Engineer: The target is the endolytic transglycosylase MltG from Spirochaetota, possibly a single domain of it: MVDTFFEKAGESFKTLSPEKQKEVMILASIIEKEGKKDSERPIIASVFTNRLAKKILLESCATVIYAFEKKGIQKKRLLYRDLKIKSPFNTYLYPGLPPSPISSFGTVSLHAAMNPAETDYLYFVYKGNGEHIFTKTLKEHMAAYRQYILYQTQRK

The starting design is an 88-residue minibinder: DEEDARVVIQVELSGTSLRVAFVELDSNGDILEVLPFTFPVDPDEDPEDLAEAVAALFRALNLEADSVTYSSRPNSEDLLRAVRRELQ

Structure prediction before any mutation:
């Protein structure tokens, strides 16, 4: 039910300050675009909130794709040079959340933004089947990433 | 179709962003391919751990090269030296 968004998350959401409400909506829109499975959305939320707390760049491709869409350009995939687009939405250039939500979002993404999982993860990489491997350090991230590349190469 | 395949490993650590590029060159020094990456990082992380991550990425790409050279932006020379050690 569409109204469930307001009935289940809305009461807790309504107690937040207007500034916090905006931040939660922005974060939810990023989680919506970055996650594939609802079960992972609280963990994905924890990665972004952990990066924000450490003042590390979010580096979300979804925010860059949105920056292009605002200019009337639809990107199906990003090239490295695209990560340099000058936009307040570009989380590769500017720390913190973008200025406004980058998409609509469901109640699961809103709930995840309000109640992130309690992790120390800073990275995630796709492993297939709509799932990701979550890690704390770049070294661990590269080990997970390497396995994914090798797996894909061997299957071809 | 190169006689001497070369790869340049370029690294830059700037703020909370690690940029790595693997540049494949032909025998004339012309660019065949650029494989750029960017990762968010804590700039206070141990350079040896960051170097291990860069080396792992290079190995995962399975590039065939007769020689590897290294390049860095200013203020990233310590990271570059650590990467070089990891790939010896």
């Amino acid at each position: 039910m569409v109204d469930t968004f307001f009935e289940k998350a809305g009461e807790s959401f309504k107690t937040l300050s207007p500034e916090k409400q905006k931040e939660v909506m922005i974060l939810a829109s990023i989680i919506e675009k970055e996650g594939k499975k609802d079960s992972e959305r609280p963990i994905i939320a924890s990665v972004f909130t952990n990066r924000l707390a450490k003042k590390i760049l979010l580096e979300s491709c979804a925010t860059v794709i949105y920056a292009f869409e605002k200019k009337g350009i639809q990107k199906k995939r990003l090239l490295y040079r695209d990560l340099k687009i000058k936009s307040p939405f570009n989380t590769y250039l500017y720390p913190g959340l973008p200025p406004s939500p980058i998409s609509s979002f469901g109640t699961v993404s809103l709930h995840a933004a309000m109640n992130p999982a309690e992790t120390d993860y800073l990275y995630f990489v796709y492993k297939g089947n709509g799932e990701h491997i979550f890690t704390k350090t770049l070294k661990e991230h590269m080990a997970a990433y390497r396995q994914y590349i090798l797996y894909q190469t061997q299957r071809k | 179709d190169e006689e001497d395949a070369r790869v340049v490993i370029q690294v830059e650590l700037s703020g909370t962003s690690l940029r790595v590029a693997f540049v494949e060159l032909d025998s004339n020094g012309d660019i065949l391919e650029v494989l750029p990456f960017t990762f968010p990082v804590d700039p206070d992380e141990d350079p040896e751990d960051l170097a291990e991550a860069v080396a792992a990425l290079f190995r995962a790409l399975n590039l065939e090269a007769d020689s590897v050279t290294y390049s860095s932006r200013p203020n990233s020379e310590d990271l570059l030296r650590a990467v070089r050690r990891e790939l010896q």

Where do they meet?

Analyst: The binder's third strand runs past target Tyr80, Tyr92 and Tyr123 and reaches the target helix carrying Leu138, Met142 and Tyr145. The binder's first helix lies against that same helix. All structures and binding outcomes here come from computation, not measurement.

Engineer: Were the binder to carry Leu50→Ile and Leu57→Phe, how would it fare against the starting design?

Analyst: Likely worse. Both sit in the binder's first helix, where Leu50 grazes target Leu138 and Leu57 rests against target Met142 and Tyr145. The candidate has no reliable docked structure. A rigid ring may fit poorly in leucine's place, but this pair cannot separate the replacements.

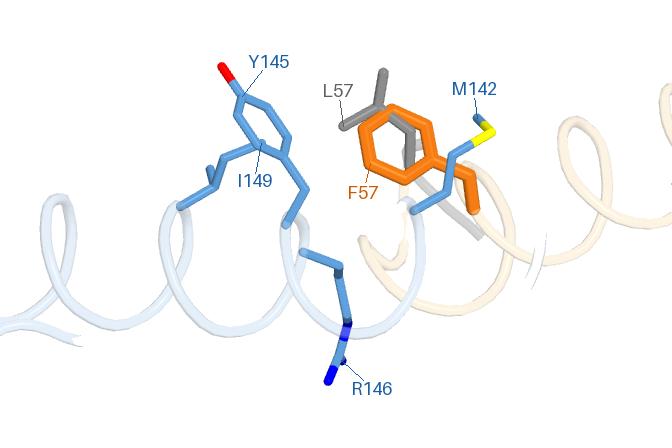
Leu57→Phe is shown beside target Met142, Tyr145, Arg146 and Ile149, with the old side chain gray, the new one orange and target residues blue. Here and below, any dashes link polar atoms that lie close in one sampled model; the text goes by what most predictions agree on, which may be fewer bonds.

Engineer: True or false: Pro40→Arg would cost the binder some binding.

Analyst: True, with a large predicted loss. Pro40, in the third strand, nestles against target Arg51, Glu59 and Tyr123, and its backbone hydrogen-bonds to Tyr123. With arginine, no dependable arrangement emerges. A long, charged chain probably cannot replace the compact ring, even with the target's glutamate nearby.

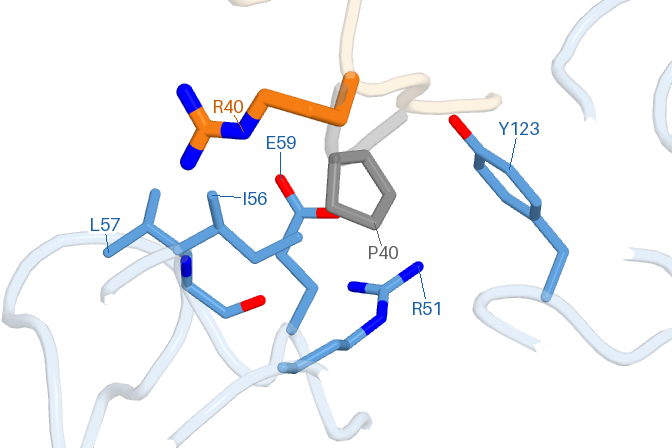
Pro40→Arg is shown with target Arg51, Ile56, Leu57, Glu59 and Tyr123.

Engineer: Does Ala53→Phe impair binding?

Analyst: Yes, severely, according to the prediction. Ala53 points from the binder's first helix toward target Leu138, Lys139 and Met142. The phenylalanine version finds no convincing placement, which suggests that the helices lie too close here to admit a ring.

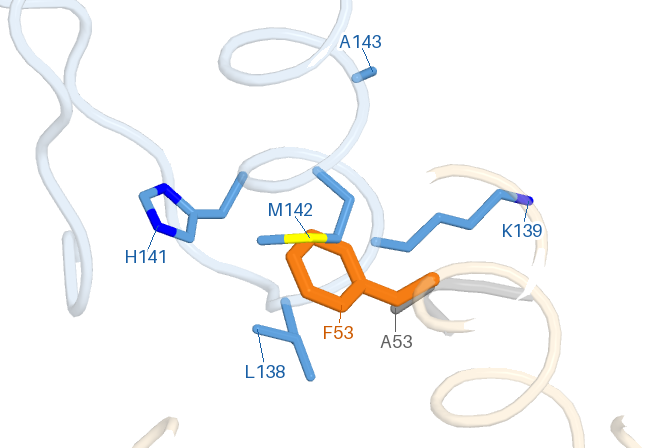
Ala53→Phe is overlaid on the earlier design's pose, with target Leu138, Lys139, His141, Met142 and Ala143.

Engineer: Summarise the binding consequence of Glu45→Met with Leu57→Ile.

Analyst: Sharply reduced predicted binding. The binder's loop residue Glu45 only brushes target Tyr123, Thr137 and Leu138, while its Leu57 meets target Met142 and Tyr145. How this candidate docks is unresolved. Methionine removes a charge, and isoleucine branches close to the backbone, which suits a helix less well. Either could matter.

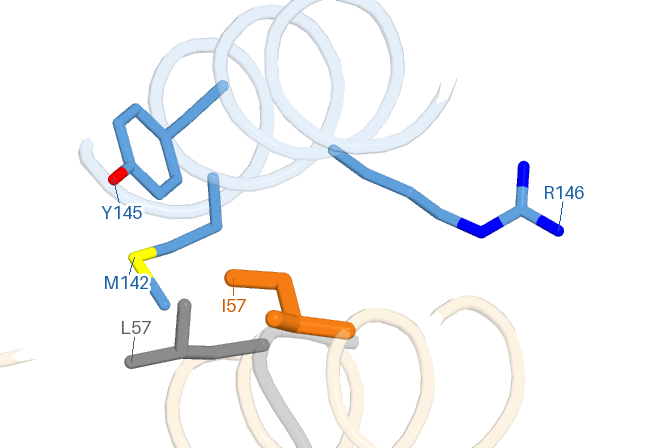
Leu57→Ile is shown with target Met142, Tyr145 and Arg146.

Engineer: How would Phe37→Trp with Ala60→Gln fare against the working design?

Analyst: Likely far worse. Phe37, on the binder's third strand, lies against target Tyr145, and Ala60, on its first helix, against target Arg146. Both replacements add bulk at existing contacts, and no trustworthy complex results. Crowding is plausible at either position.

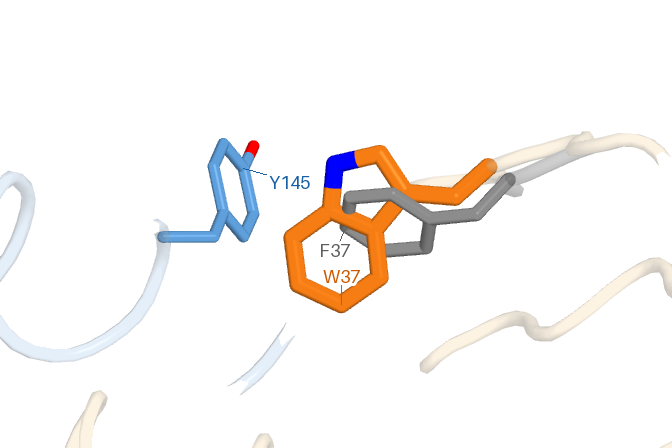
Phe37→Trp is overlaid on the earlier design's pose, beside target Tyr145.

Engineer: True or false: Ala56→Met with Leu57→Gly would cost some binding.

Analyst: True, binding is predicted to fall. In the binder's first helix, Met56 reaches target Lys139 and Ala143, whereas alanine only skims target Met142. Gly57, however, gives up leucine's packing against target Met142 and Tyr145, keeping just a faint touch on Met142. That lost hydrophobic contact may outweigh anything methionine adds.

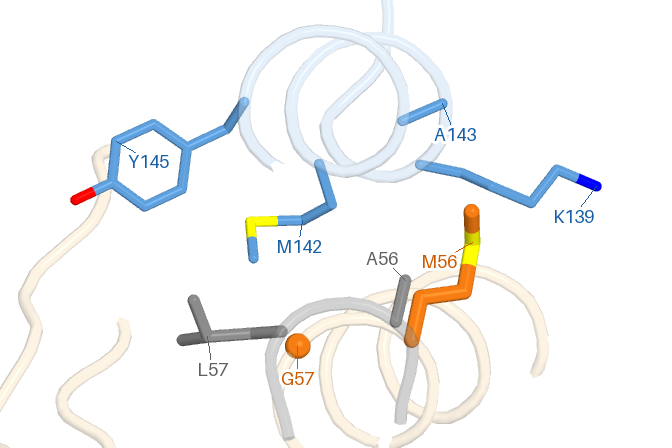
Ala56→Met and Leu57→Gly are shown with target Lys139, Met142, Ala143 and Tyr145.

Engineer: Does Phe39→Gln impair binding?

Analyst: Yes, the predicted damage is large. Phe39 extends from the binder's third strand into a patch formed by target Leu138, His141 and Met142. With glutamine, the binder has no well-defined position. This largely nonpolar patch seems to need a broad hydrophobic face, which an amide cannot supply.

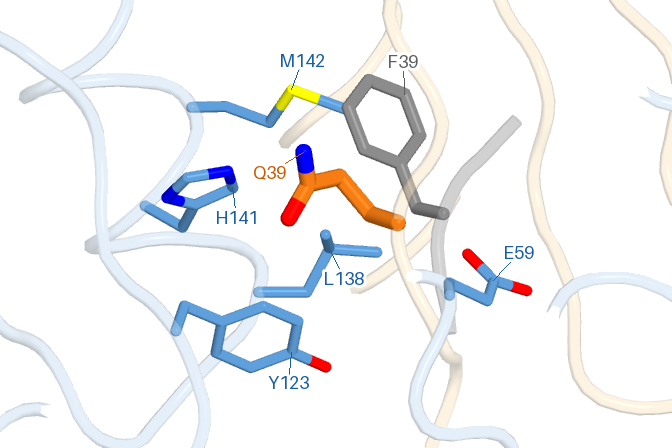
Phe39→Gln is shown with target Glu59, Tyr123, Leu138, His141 and Met142.

Engineer: Summarise the consequence of Phe39→Ile with Glu45→Tyr.

Analyst: Greatly reduced binding is expected. Isoleucine keeps a hydrophobic group in place of the ring that meets target Leu138, His141 and Met142, while tyrosine enlarges a loop residue that scarcely reaches the target. The docking is again uncertain. Hydrophobicity alone may be insufficient at binder position 39, though Tyr45 could also be responsible.

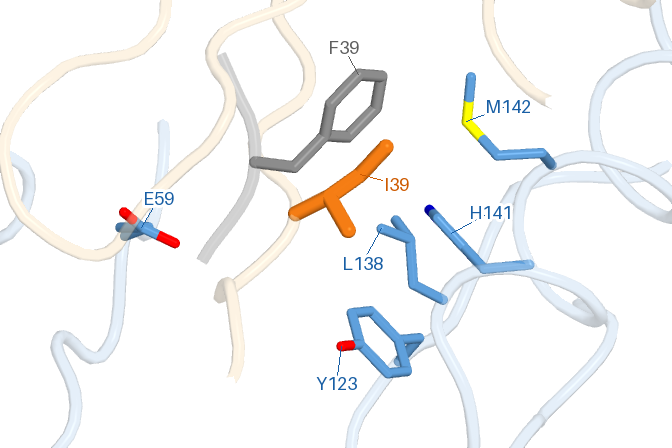
Phe39→Ile is shown with target Glu59, Tyr123, Leu138, His141 and Met142.

Engineer: Were the binder to carry Leu50→Ile and Ala56→Gln, how would it compare with the working design?

Analyst: Likely better, and this becomes the working design. Ile50 touches target Leu138 as lightly as leucine does, while Gln56 turns alanine's glancing contact with target Met142 into real packing. Elsewhere, binder Glu45 gains a hydrogen bond to the backbone of target Leu138, and binder Asp49 a salt bridge with target Lys139. Neither replacement can take sole credit. Since Ile50 is tolerated here, Phe57 looks the likelier cause of the first candidate's decline.

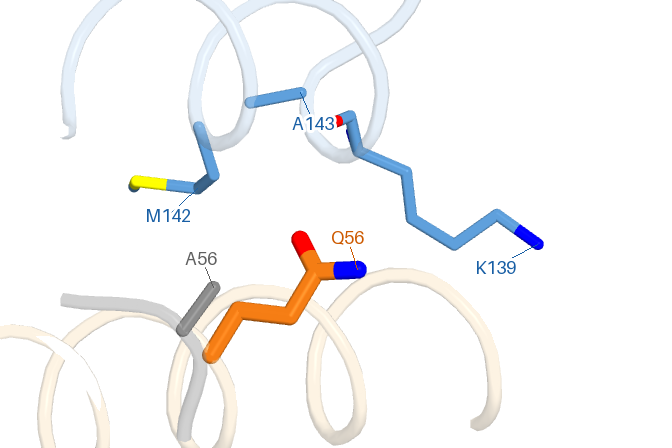
Ala56→Gln is shown with target Lys139, Met142 and Ala143.

Engineer: True or false: Asp42→Trp would cost some binding.

Analyst: True, and the computed loss is large. In the working design, this binder loop residue forms a salt bridge with target Lys54 and also lies against target Ile56 and Leu122. Tryptophan leaves no credible bound arrangement, probably because it removes the charge pairing and brings much more bulk.

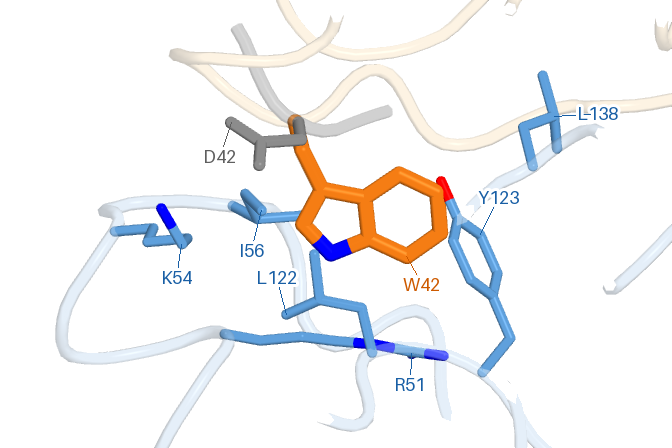
Asp42→Trp is overlaid on the earlier design's pose, with target Arg51, Lys54, Ile56, Leu122, Tyr123 and Leu138.

Engineer: Does Asn62→Gln impair binding?

Analyst: No, predicted binding is left about intact. Neither amide makes lasting contact with the target from this binder loop, so the extra length seems immaterial. The working design keeps Asn62.

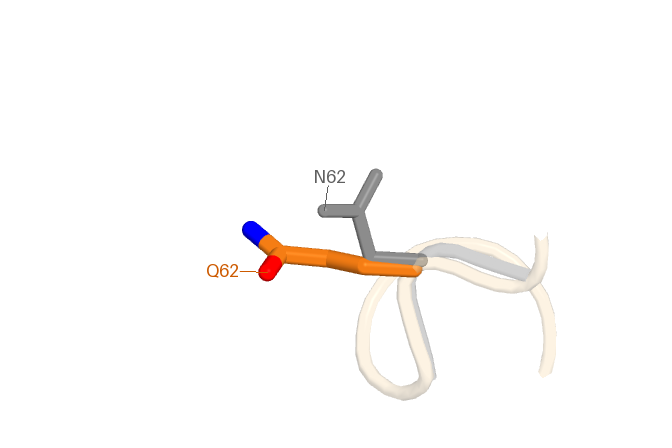
Asn62→Gln is shown, with no target residue near enough to draw.

Engineer: Summarise the consequence of Ala60→Gly.

Analyst: Reduced binding is predicted. Without alanine's methyl group, this helix position hardly reaches target Arg146. Binder Thr16 also loses its packing on target Ile56 and its hydrogen bond to the backbone of target Leu57, and binder Phe39 leaves target Leu138. Binder Arg19, Phe37 and Pro40 pick up target Tyr80, Ile149 and Ile56 respectively, apparently without compensating. The methyl may help seat the helix.

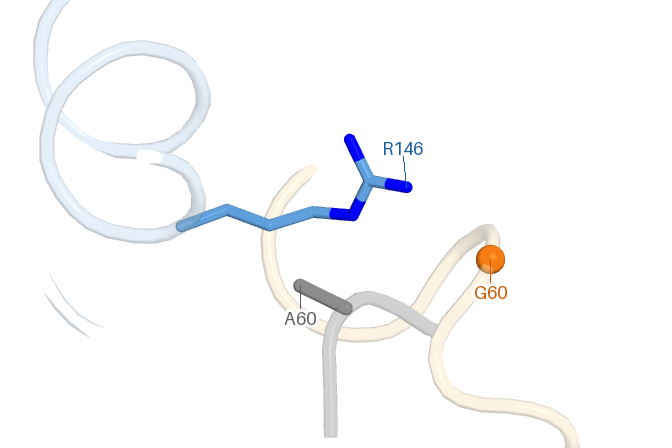
Ala60→Gly is shown beside target Arg146, with the old binder laid onto the new pose.

Engineer: How would Val54→Ile fare against the working design?

Analyst: Likely on par. In this comparison, neither side chain holds a steady contact with the target from the binder's first helix, and both are branched and hydrophobic. Val54 stays.

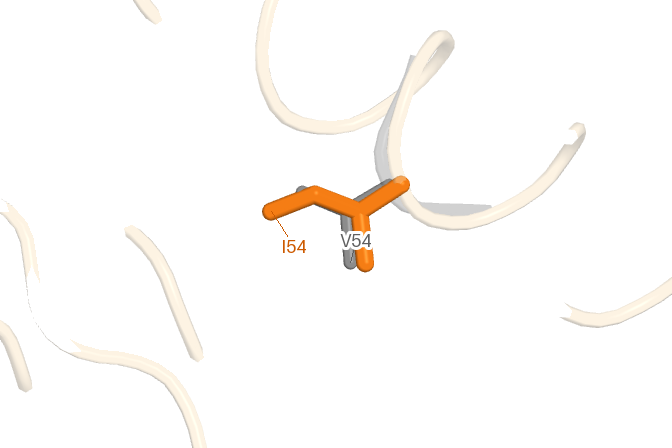
Val54→Ile is shown, with no target residue within drawing range.

Engineer: True or false: Ala53→Gly would cost some binding.

Analyst: False; it is predicted to gain binding, and it joins the working design. Alanine presses on target Leu138 and Met142, whereas glycine only skims target Lys139 and Met142. Binder Leu18, on the second strand, now reaches Leu138 and Met142. Binder Thr16 trades its Ile56 contact and backbone hydrogen bond for packing on target Leu57, and binder Pro40 leaves target Arg51. Removing the methyl may let the target helix settle against Leu18, consistent with the poor result for phenylalanine here.

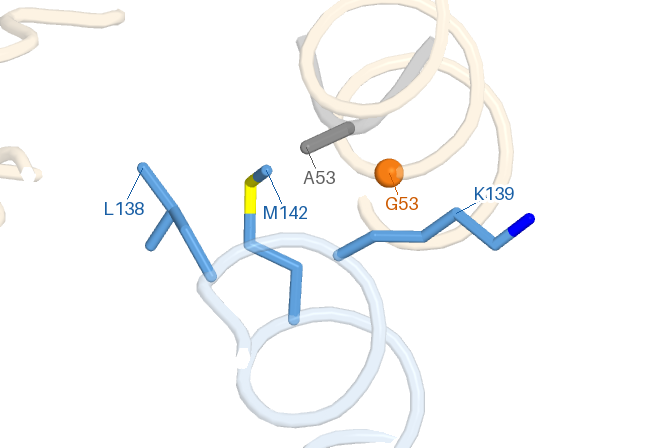
Ala53→Gly is shown with target Leu138, Lys139 and Met142.

Engineer: Does Ala60→Gly with Arg81→Glu impair binding?

Analyst: Yes, predicted binding is impaired. Gly60 again loosens the contact with target Arg146. Position 81, in the binder's second helix, has no persistent target contact with either charge. Binder Pro43 gains target Ile56, but binder Thr16 loses target Leu57 and binder Leu18 loses target Met142. Gly60 is the likelier cause, since it also does worse alone.

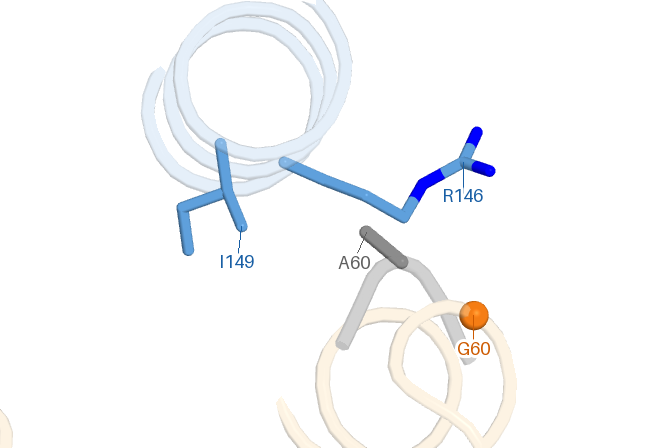
Ala60→Gly is shown with target Arg146 and Ile149.

Engineer: Summarise the consequence of Leu57→Arg with Leu61→Phe.

Analyst: Much weaker predicted binding. These leucines in the binder's first helix cover target Met142 and Tyr145, and target Ile149, respectively. The candidate cannot be placed with any certainty. A charge on a hydrophobic patch and a bulkier ring nearby are both plausible causes.

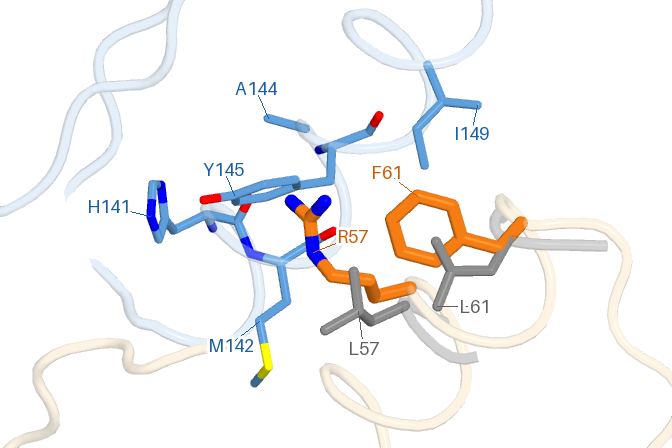
Leu57→Arg and Leu61→Phe are overlaid on the earlier design's pose, with target His141, Met142, Ala144, Tyr145 and Ile149.

Engineer: Which design is best overall?

Analyst: The one carrying Leu50→Ile, Ala53→Gly and Ala56→Gln. It is predicted to bind far better than the start, with a confidently modelled interface: DEEDARVVIQVELSGTSLRVAFVELDSNGDILEVLPFTFPVDPDEDPEDIAEGVAQLFRALNLEADSVTYSSRPNSEDLLRAVRRELQ

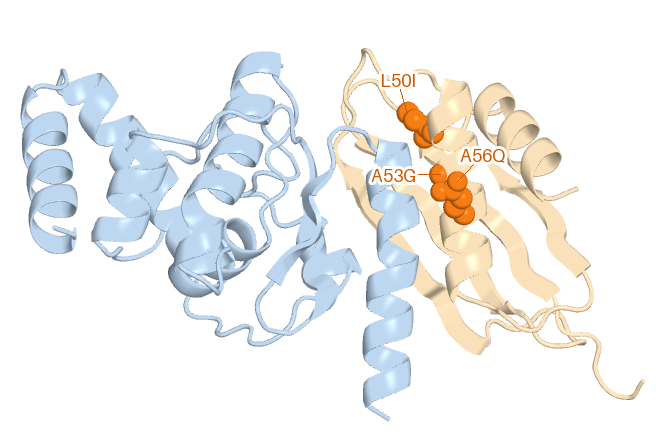
The whole final complex is shown with the target pale blue, the binder pale orange and side chains that differ from the start as orange spheres.

Engineer: What does this target want from a binder?

Analyst: The predictions favor hydrophobic cover for the target helix running from Leu138 to Ile149. The binder supplies Phe39 against Leu138, His141 and Met142, Phe37 and Leu57 against Tyr145, and Leu61 against Ile149, with Leu18 and, in the final model, Val54 also reaching Met142. Every candidate that replaces binder Leu57 does worse, though each has a second replacement.

Small residues need individual treatment: glycine is favored at binder position 53, but alanine at 60. Ile50 and Gln56 are favored as a pair. Around this core, the predictions favor compact Pro40 against target Tyr123, and acidic side chains, with binder Asp42 and Asp44 pairing with target Lys54 and binder Glu52 with target Lys139. Binder Glu45 hydrogen-bonds to the target helix's backbone.

They argue against bulky residues at binder positions 40, 42 and 53, a polar one at 39, and glycine at 60. The conservative replacements at 54 and 62 make little predicted difference.